Engineer: The target is a bacterial YdhG-like domain-containing protein, and the site is a mostly helical surface with an adjoining loop. The binder is an antibody Fv, numbered sequentially along each chain.

Target: MLPIHEVESFLKYTPSPLQDIVFELRNLIAEVASDAVEVVRWGGLSYFHEGRGGIVSAGICQIGVHEGYVRLDFIHGAFLSDPKHLLEGNQKAKRYVRIRSYEEAPWGDLKQLIEESSRFDPRSLQFKD

Starting design: VH: EVQLVQSGAEVKKPGSSVKVSCKASGYTFTNYRMHWVRQAPGQGLEWIGEIRPKTDEVKYNQKFKDRATLTVDKSTSTAYMELSSLRSEDTAVYYCARMGMGKGQYGMDVWGQGTLVTVSS VL: DIQMTQSPSSVSASVGDRVTITCKASQSVDDYLAWYQQKPGKSPKLLIYKASNLQSGVPSRFSDSGSGTDFTLTISSLQPEDFATYFCQQYYWTPHTFGGGTKVEIK

Co-folded model of the target and the binder:
Amino acid sequence: MLPIHEVESFLKYTPSPLQDIVFELRNLIAEVASDAVEVVRWGGLSYFHEGRGGIVSAGICQIGVHEGYVRLDFIHGAFLSDPKHLLEGNQKAKRYVRIRSYEEAPWGDLKQLIEESSRFDPRSLQFKD
Amino acid sequence: EVQLVQSGAEVKKPGSSVKVSCKASGYTFTNYRMHWVRQAPGQGLEWIGEIRPKTDEVKYNQKFKDRATLTVDKSTSTAYMELSSLRSEDTAVYYCARMGMGKGQYGMDVWGQGTLVTVSS
Amino acid sequence: DIQMTQSPSSVSASVGDRVTITCKASQSVDDYLAWYQQKPGKSPKLLIYKASNLQSGVPSRFSDSGSGTDFTLTISSLQPEDFATYFCQQYYWTPHTFGGGTKVEIK
């Protein structure tokens, strides 16, 4: 995980309520994917497993800040179990969740999605073609 | 009963440091952020920073970033604020205050009793 | 930093009077505004959080109106125990900032 001052710098123009969501997501990721590498890329915080190839193919998730919400992106979201239908989007593989409120966020379900994405091996996709 | 109990008053010389403690009881320490706020005699309130006890993540008012250090000891449910390179204008009452995250709890709902720090030559 | 301009700086009023205190933010703070009461020698006490929510145990004579940049604390019928200094605080932007305070004195 990046030093706090680098995350603080990334968030310096972000309102405190959205910062709280970002920090809770970082906490969940660190809990379920302790070996994840955190980098600032593409205007967000990107998480991936070191040694599984590139940042895209080894990606777990990305945290992005938007006006009024935090977005949690899953590069392989179409292949994750999502029994409560939290995932949005219609791209080939990428999916996301928008989080507008710390109080109302489904933290338990978000943790499960992150955990499933962390365990997902992109090489399993060779059966899809 | 939820309480925040702070360490006693201190008298310090310019250039020295002070470390104020804030012991929490009556609630789950890691479920709330701890804020530090100071009040110079006869003046208003000034936010120093906050710490998340669960993760040790801190945010500082940039005015204090180079001199203030916020830490916690989860085993004793105690928060600490250390201020270095003290000047006479740092004379103030220093408060710890918790801020809830959860349904409807966004204010500083519990405050410590305050710790007077006097900086004089 | 967000400047919180609080007025008046003091008011002298009688028991039963309606007292209003204004707080103006230099930028929008949405509804992330709190009001505190502080008596001499005591810690601040939370009255109102998130602009319109009365803290548990606070009398209903205290209320807030406003959002964005302009907020008003109202004490609908002043009581002897309401002698105190009142502060607003925004907590939408870092650093969290307080108004300069309004001292309410009972005649």

How do the two meet?

Analyst: Every structure and outcome here comes from a structural model, so each is a plausible prediction that no measurement has confirmed.

VH R33 and R52 form salt bridges with target D20 and E24 respectively, while VH E50 sits near the like-charged D20. VH T55 rests against target N27, VH E57 against F23, and VH M101 against D20 and Y102. VH K59 hydrogen-bonds to target Q19, and the backbone of VH G104 to target E103. VL Y32, Y92 and W93 cover the target prolines P15 and P17.

Engineer: What happens with VH G104K + VL W93S?

Analyst: This mutant is far less likely to bind than the start, by the model. Before, G104 in CDR-H3 bonded through its backbone to target E103, and W93 in CDR-L3 lay against target P15. Afterward the complex has no reliable predicted arrangement, so the new contacts are unknown. Losing an aromatic ring against proline could be costly, as could crowding the loop with lysine, but this pair cannot separate the two.

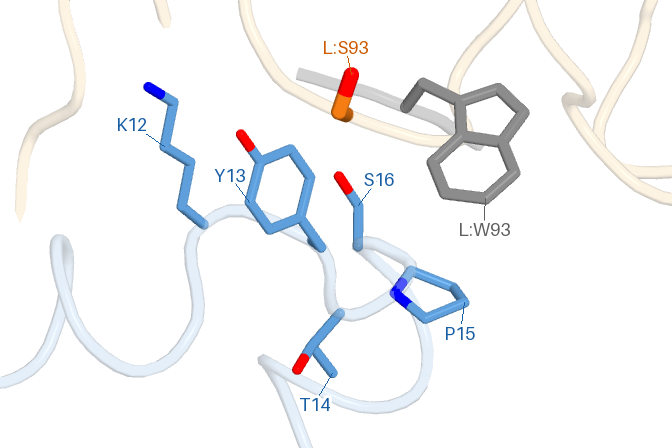
VL W93S is shown near target T14, P15 and S16, with the old side chain gray, the new one orange and target residues blue. Each close-up shows one of several predicted models, with close polar atoms joined by dashes; only those that persist from model to model count as bonds in the text.

Engineer: How does VH R33H + M101W compare with the start?

Analyst: It scores about level and is not kept. In CDR-H1, histidine only grazes target D20, where arginine made a salt bridge. In CDR-H3, tryptophan keeps methionine's contacts with target D20 and Y102 and also reaches E24. Meanwhile VH R52 switches its salt bridge from E24 to D20, and VH G104 loses its bond to E103. Gains may be offsetting losses, though neither mutation is seen alone.

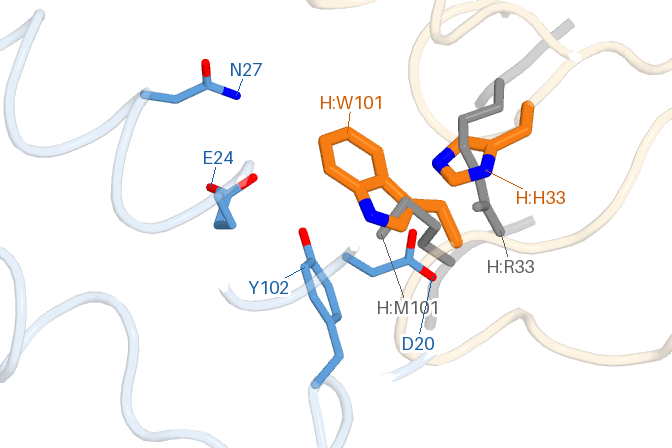
VH R33H + M101W is shown with target D20, E24, N27 and Y102.

Engineer: And VH G104A by itself?

Analyst: It is predicted to be harmless, with no gain to carry forward. The backbone hydrogen bond to target E103 disappears, and alanine finds no lasting contact. This suggests that neither that bond nor glycine's flexibility is essential.

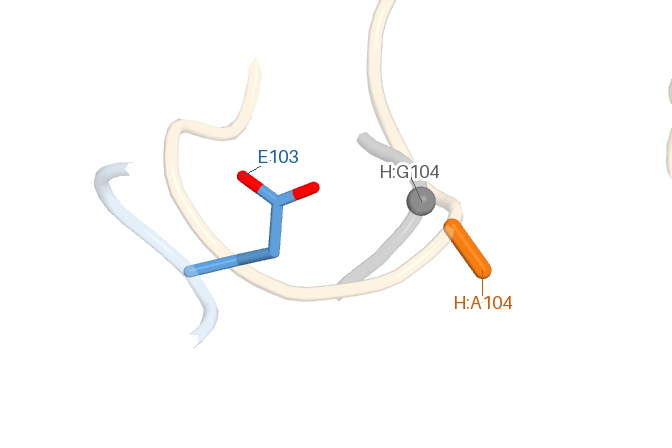
VH G104A is shown with target E103.

Engineer: What about VH Y106L?

Analyst: Predicted affinity is essentially unchanged, so the start remains the best design so far. This CDR-H3 tyrosine only brushes target Y102 and E103, and leucine has no stable contact. VH M101 also slips off target D20, and VH G104 loses its bond to E103, so these contacts seem to contribute little.

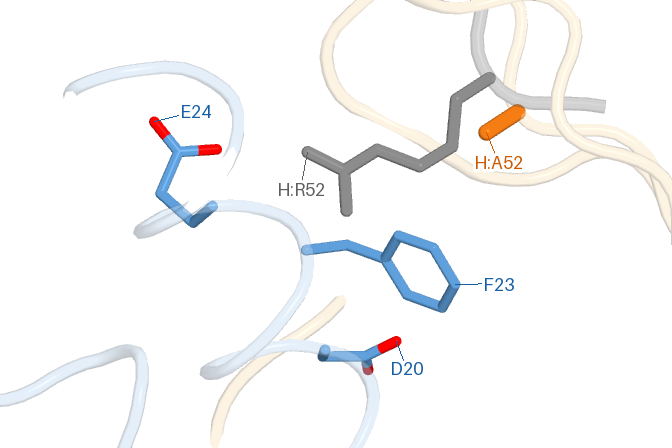
VH R52A is shown with target D20, F23 and E24.

Engineer: That mutation, VH R52A, comes before Y106L in the order of trials. How does it compare with the start?

Analyst: Predicted affinity is lower, and the mutation is dropped. Arginine in CDR-H2 forms a salt bridge with target E24, whereas the short, neutral alanine makes no lasting contact. A positive charge facing this acidic stretch probably matters. Y106L, which follows it, removes only peripheral contacts by comparison.

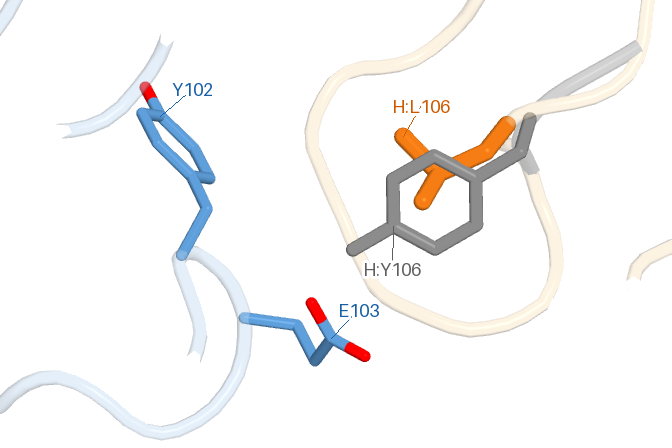
VH Y106L is shown with target Y102 and E103.

Engineer: What does VH G104A + VL Y92F do?

Analyst: The modelled interface neither improves nor deteriorates, and the start stays. Alanine again gives up the bond to target E103. In CDR-L3, phenylalanine lies against target P15 and P17 just as tyrosine does, and keeps the backbone-to-backbone hydrogen bond with S16. The ring and main chain apparently do the work at VL 92, leaving the hydroxyl dispensable.

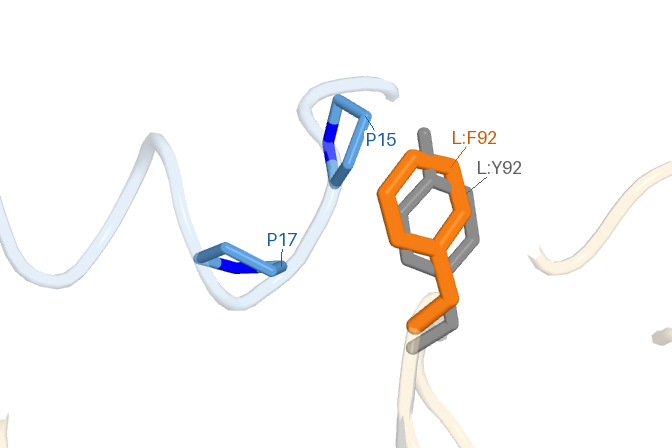
VL Y92F is shown with target P15 and P17.

Engineer: And VH Q105I?

Analyst: The mutant scores about the same as the start and is set aside. Neither glutamine nor isoleucine at this CDR-H3 position holds a contact with the target, which may be why swapping a polar side chain for a hydrophobic one matters little.

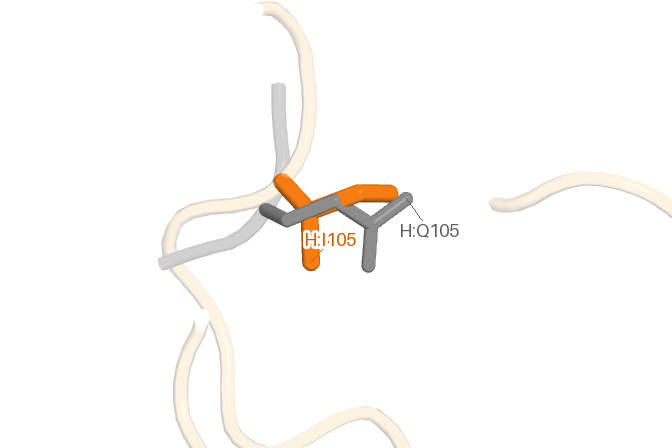
VH Q105I is shown with no target residue close enough to draw.

Engineer: How does VH T55Y + G104S fare?

Analyst: The modelled interface improves, making this the best design so far, and both mutations carry forward. In CDR-H2, tyrosine lies against target N27 as threonine did, and nearby VH E57 gains a hydrogen bond to N27. Serine at 104 loses glycine's bond to target E103 with no steady replacement. The new bond hints that the benefit arises in CDR-H2, but neither mutation can take sole credit.

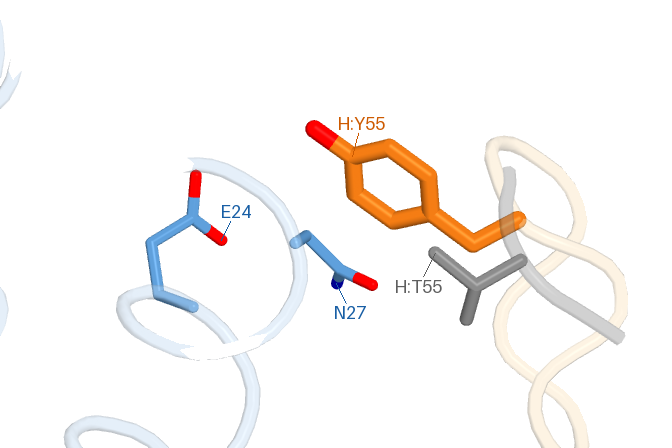
VH T55Y is shown with target E24 and N27.

Engineer: On that background, what about VH R52K?

Analyst: Predicted affinity is higher, and lysine is kept. Arginine here has a salt bridge to target E24 and a hydrogen bond to Y102, while lysine pairs with D20 instead. VH Y55 now also leans on E24, and VH E50 is again close to D20.

Lysine may help offset the repulsion between those neighbouring acids while leaving E24 available to the tyrosine. Taken with the alanine mutant, this suggests that position 52 needs a positive charge, and that the placement of the charge matters.

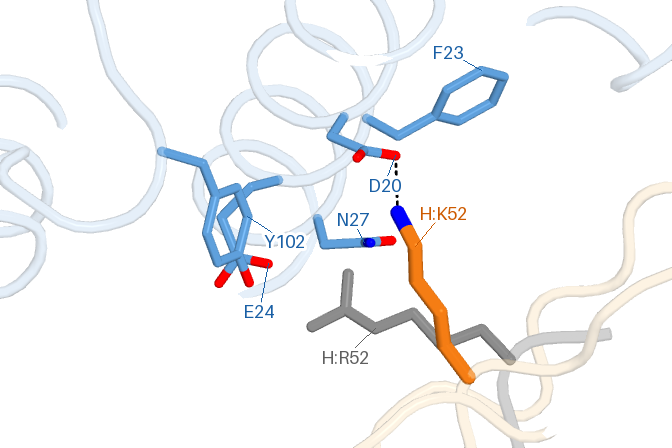
VH R52K is shown with target D20, E24 and Y102.

Engineer: What comes of VH K59R + Y106S?

Analyst: The pair is predicted to be harmless but offers no advantage, so it is not adopted. In the best design so far, K59 in CDR-H2 hydrogen-bonds to target Q19, pairs with D20 and touches F23. Arginine keeps the Q19 and D20 interactions, loses F23 and adds a hydrogen bond to S16. Y106 now touches and hydrogen-bonds to target E103, and serine does neither. The effects could cancel, or each could be small.

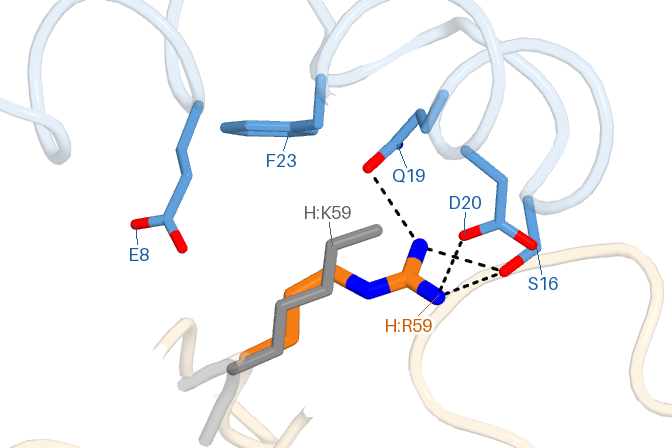
VH K59R is shown with target S16, Q19, D20 and F23.

Engineer: And VH Y55F?

Analyst: The modelled interface deteriorates sharply, so tyrosine stays. In the best design so far, its hydroxyl hydrogen-bonds to target E24. Phenylalanine still rests on E24 and N27 but cannot make that bond. VH E57 also loses its bond to target N27, VH K59 its contact with F23, and VL W93 a contact with T14. A new salt bridge from VH K54 to E24 does not compensate. Unlike the hydroxyl at VL 92, this one appears to anchor the surrounding interface.

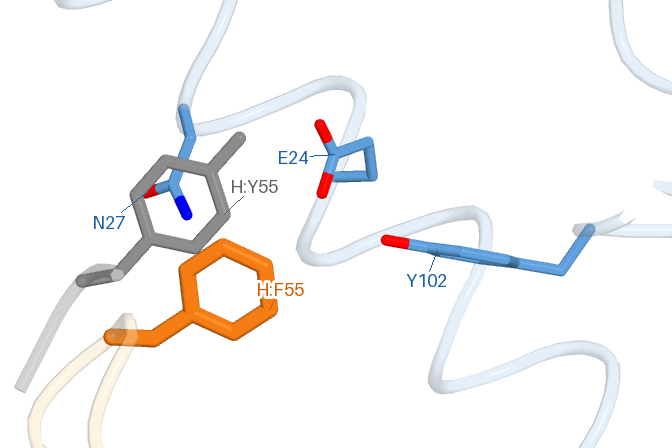
VH Y55F is shown with target E24, N27 and Y102.

Engineer: What does VH M101L do?

Analyst: By the model, binding is about as likely as before, and methionine is retained. Both side chains sit against target Y102, so either hydrophobic residue seems adequate beside that ring.

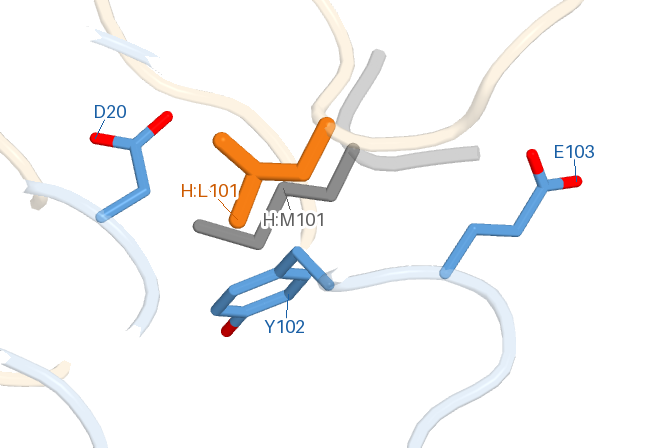
VH M101L is shown with target D20, Y102 and E103.

Engineer: How about VH K103S?

Analyst: It is predicted to be helpful and gives the best design so far. Lysine in CDR-H3 lay against target E103, without a salt bridge. Serine instead hydrogen-bonds to target D20 through both backbone and side chain. VH Q105 now touches E103, and VL Y92 gains a backbone hydrogen bond to S16, although VH K59 loses its salt bridge with D20. A small polar residue probably lets the loop settle close to the aspartate.

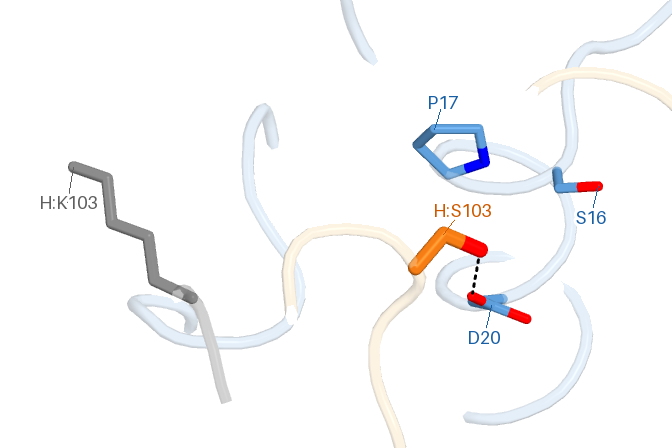
VH K103S is shown with target S16, P17 and D20, with the old binder laid onto the new pose.

Engineer: And VH Y55N?

Analyst: This mutant scores far below the best design so far and is dropped. Tyrosine bonded to target E24 and covered E24 and N27, whereas asparagine only skims N27. VH E57 loses its bond to N27, VH M101 its contact with Y102, and VH S103 its backbone bond to D20. Asparagine can donate hydrogen bonds but presumably lacks the reach. Together with phenylalanine, it suggests that both ring and hydroxyl are needed.

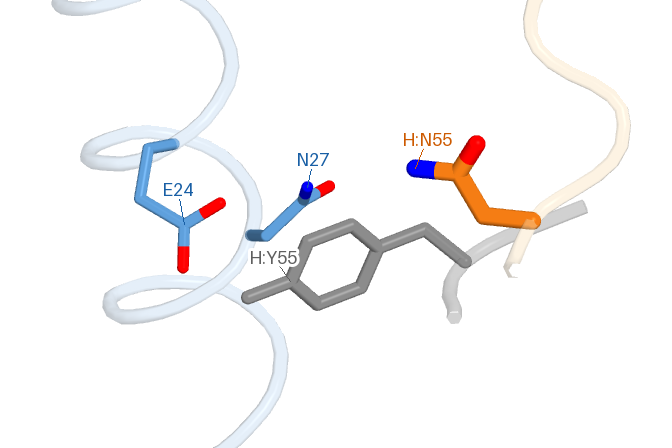
VH Y55N is shown with target E24 and N27.

Engineer: Which design comes out best overall?

Analyst: It is VH R52K + T55Y + K103S + G104S, with VL unchanged. It scores far above the start, and its interface is predicted with confidence.

Final design: VH: EVQLVQSGAEVKKPGSSVKVSCKASGYTFTNYRMHWVRQAPGQGLEWIGEIKPKYDEVKYNQKFKDRATLTVDKSTSTAYMELSSLRSEDTAVYYCARMGMGSSQYGMDVWGQGTLVTVSS VL: DIQMTQSPSSVSASVGDRVTITCKASQSVDDYLAWYQQKPGKSPKLLIYKASNLQSGVPSRFSDSGSGTDFTLTISSLQPEDFATYFCQQYYWTPHTFGGGTKVEIK

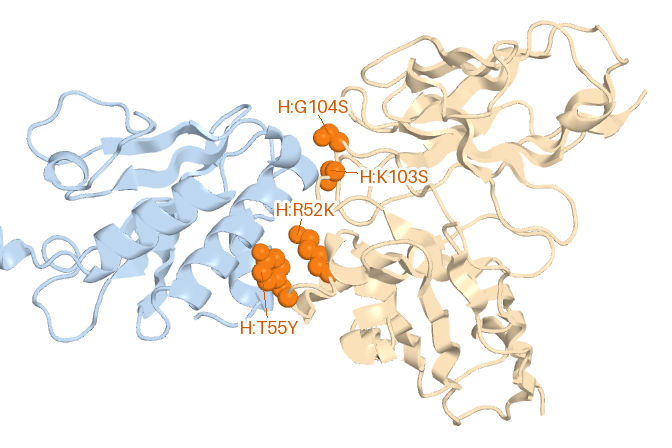
The whole final complex is shown with the target pale blue, the binder pale orange and the side chains that differ from the start as orange spheres.

Engineer: So what does this target want from a binder?

Analyst: The predictions favor positive charges and hydrogen-bond donors around target D20: arginine at VH 33, lysine at VH 52 and a small serine at VH 103. They strongly favor tyrosine at VH 55, with its ring on target E24 and N27 and its hydroxyl bonded to E24. Alongside, VH E57 and K59 engage target Q19, F23 and N27.

The favored design also keeps a hydrophobic residue at VH 101 against target Y102, and aromatic rings at VL 32, 92 and 93 over the target prolines. VH 104 to 106 tolerate several substitutions. Avoid stripping the charge from VH 52, removing the ring or hydroxyl at VH 55, or combining lysine at VH 104 with serine at VL 93.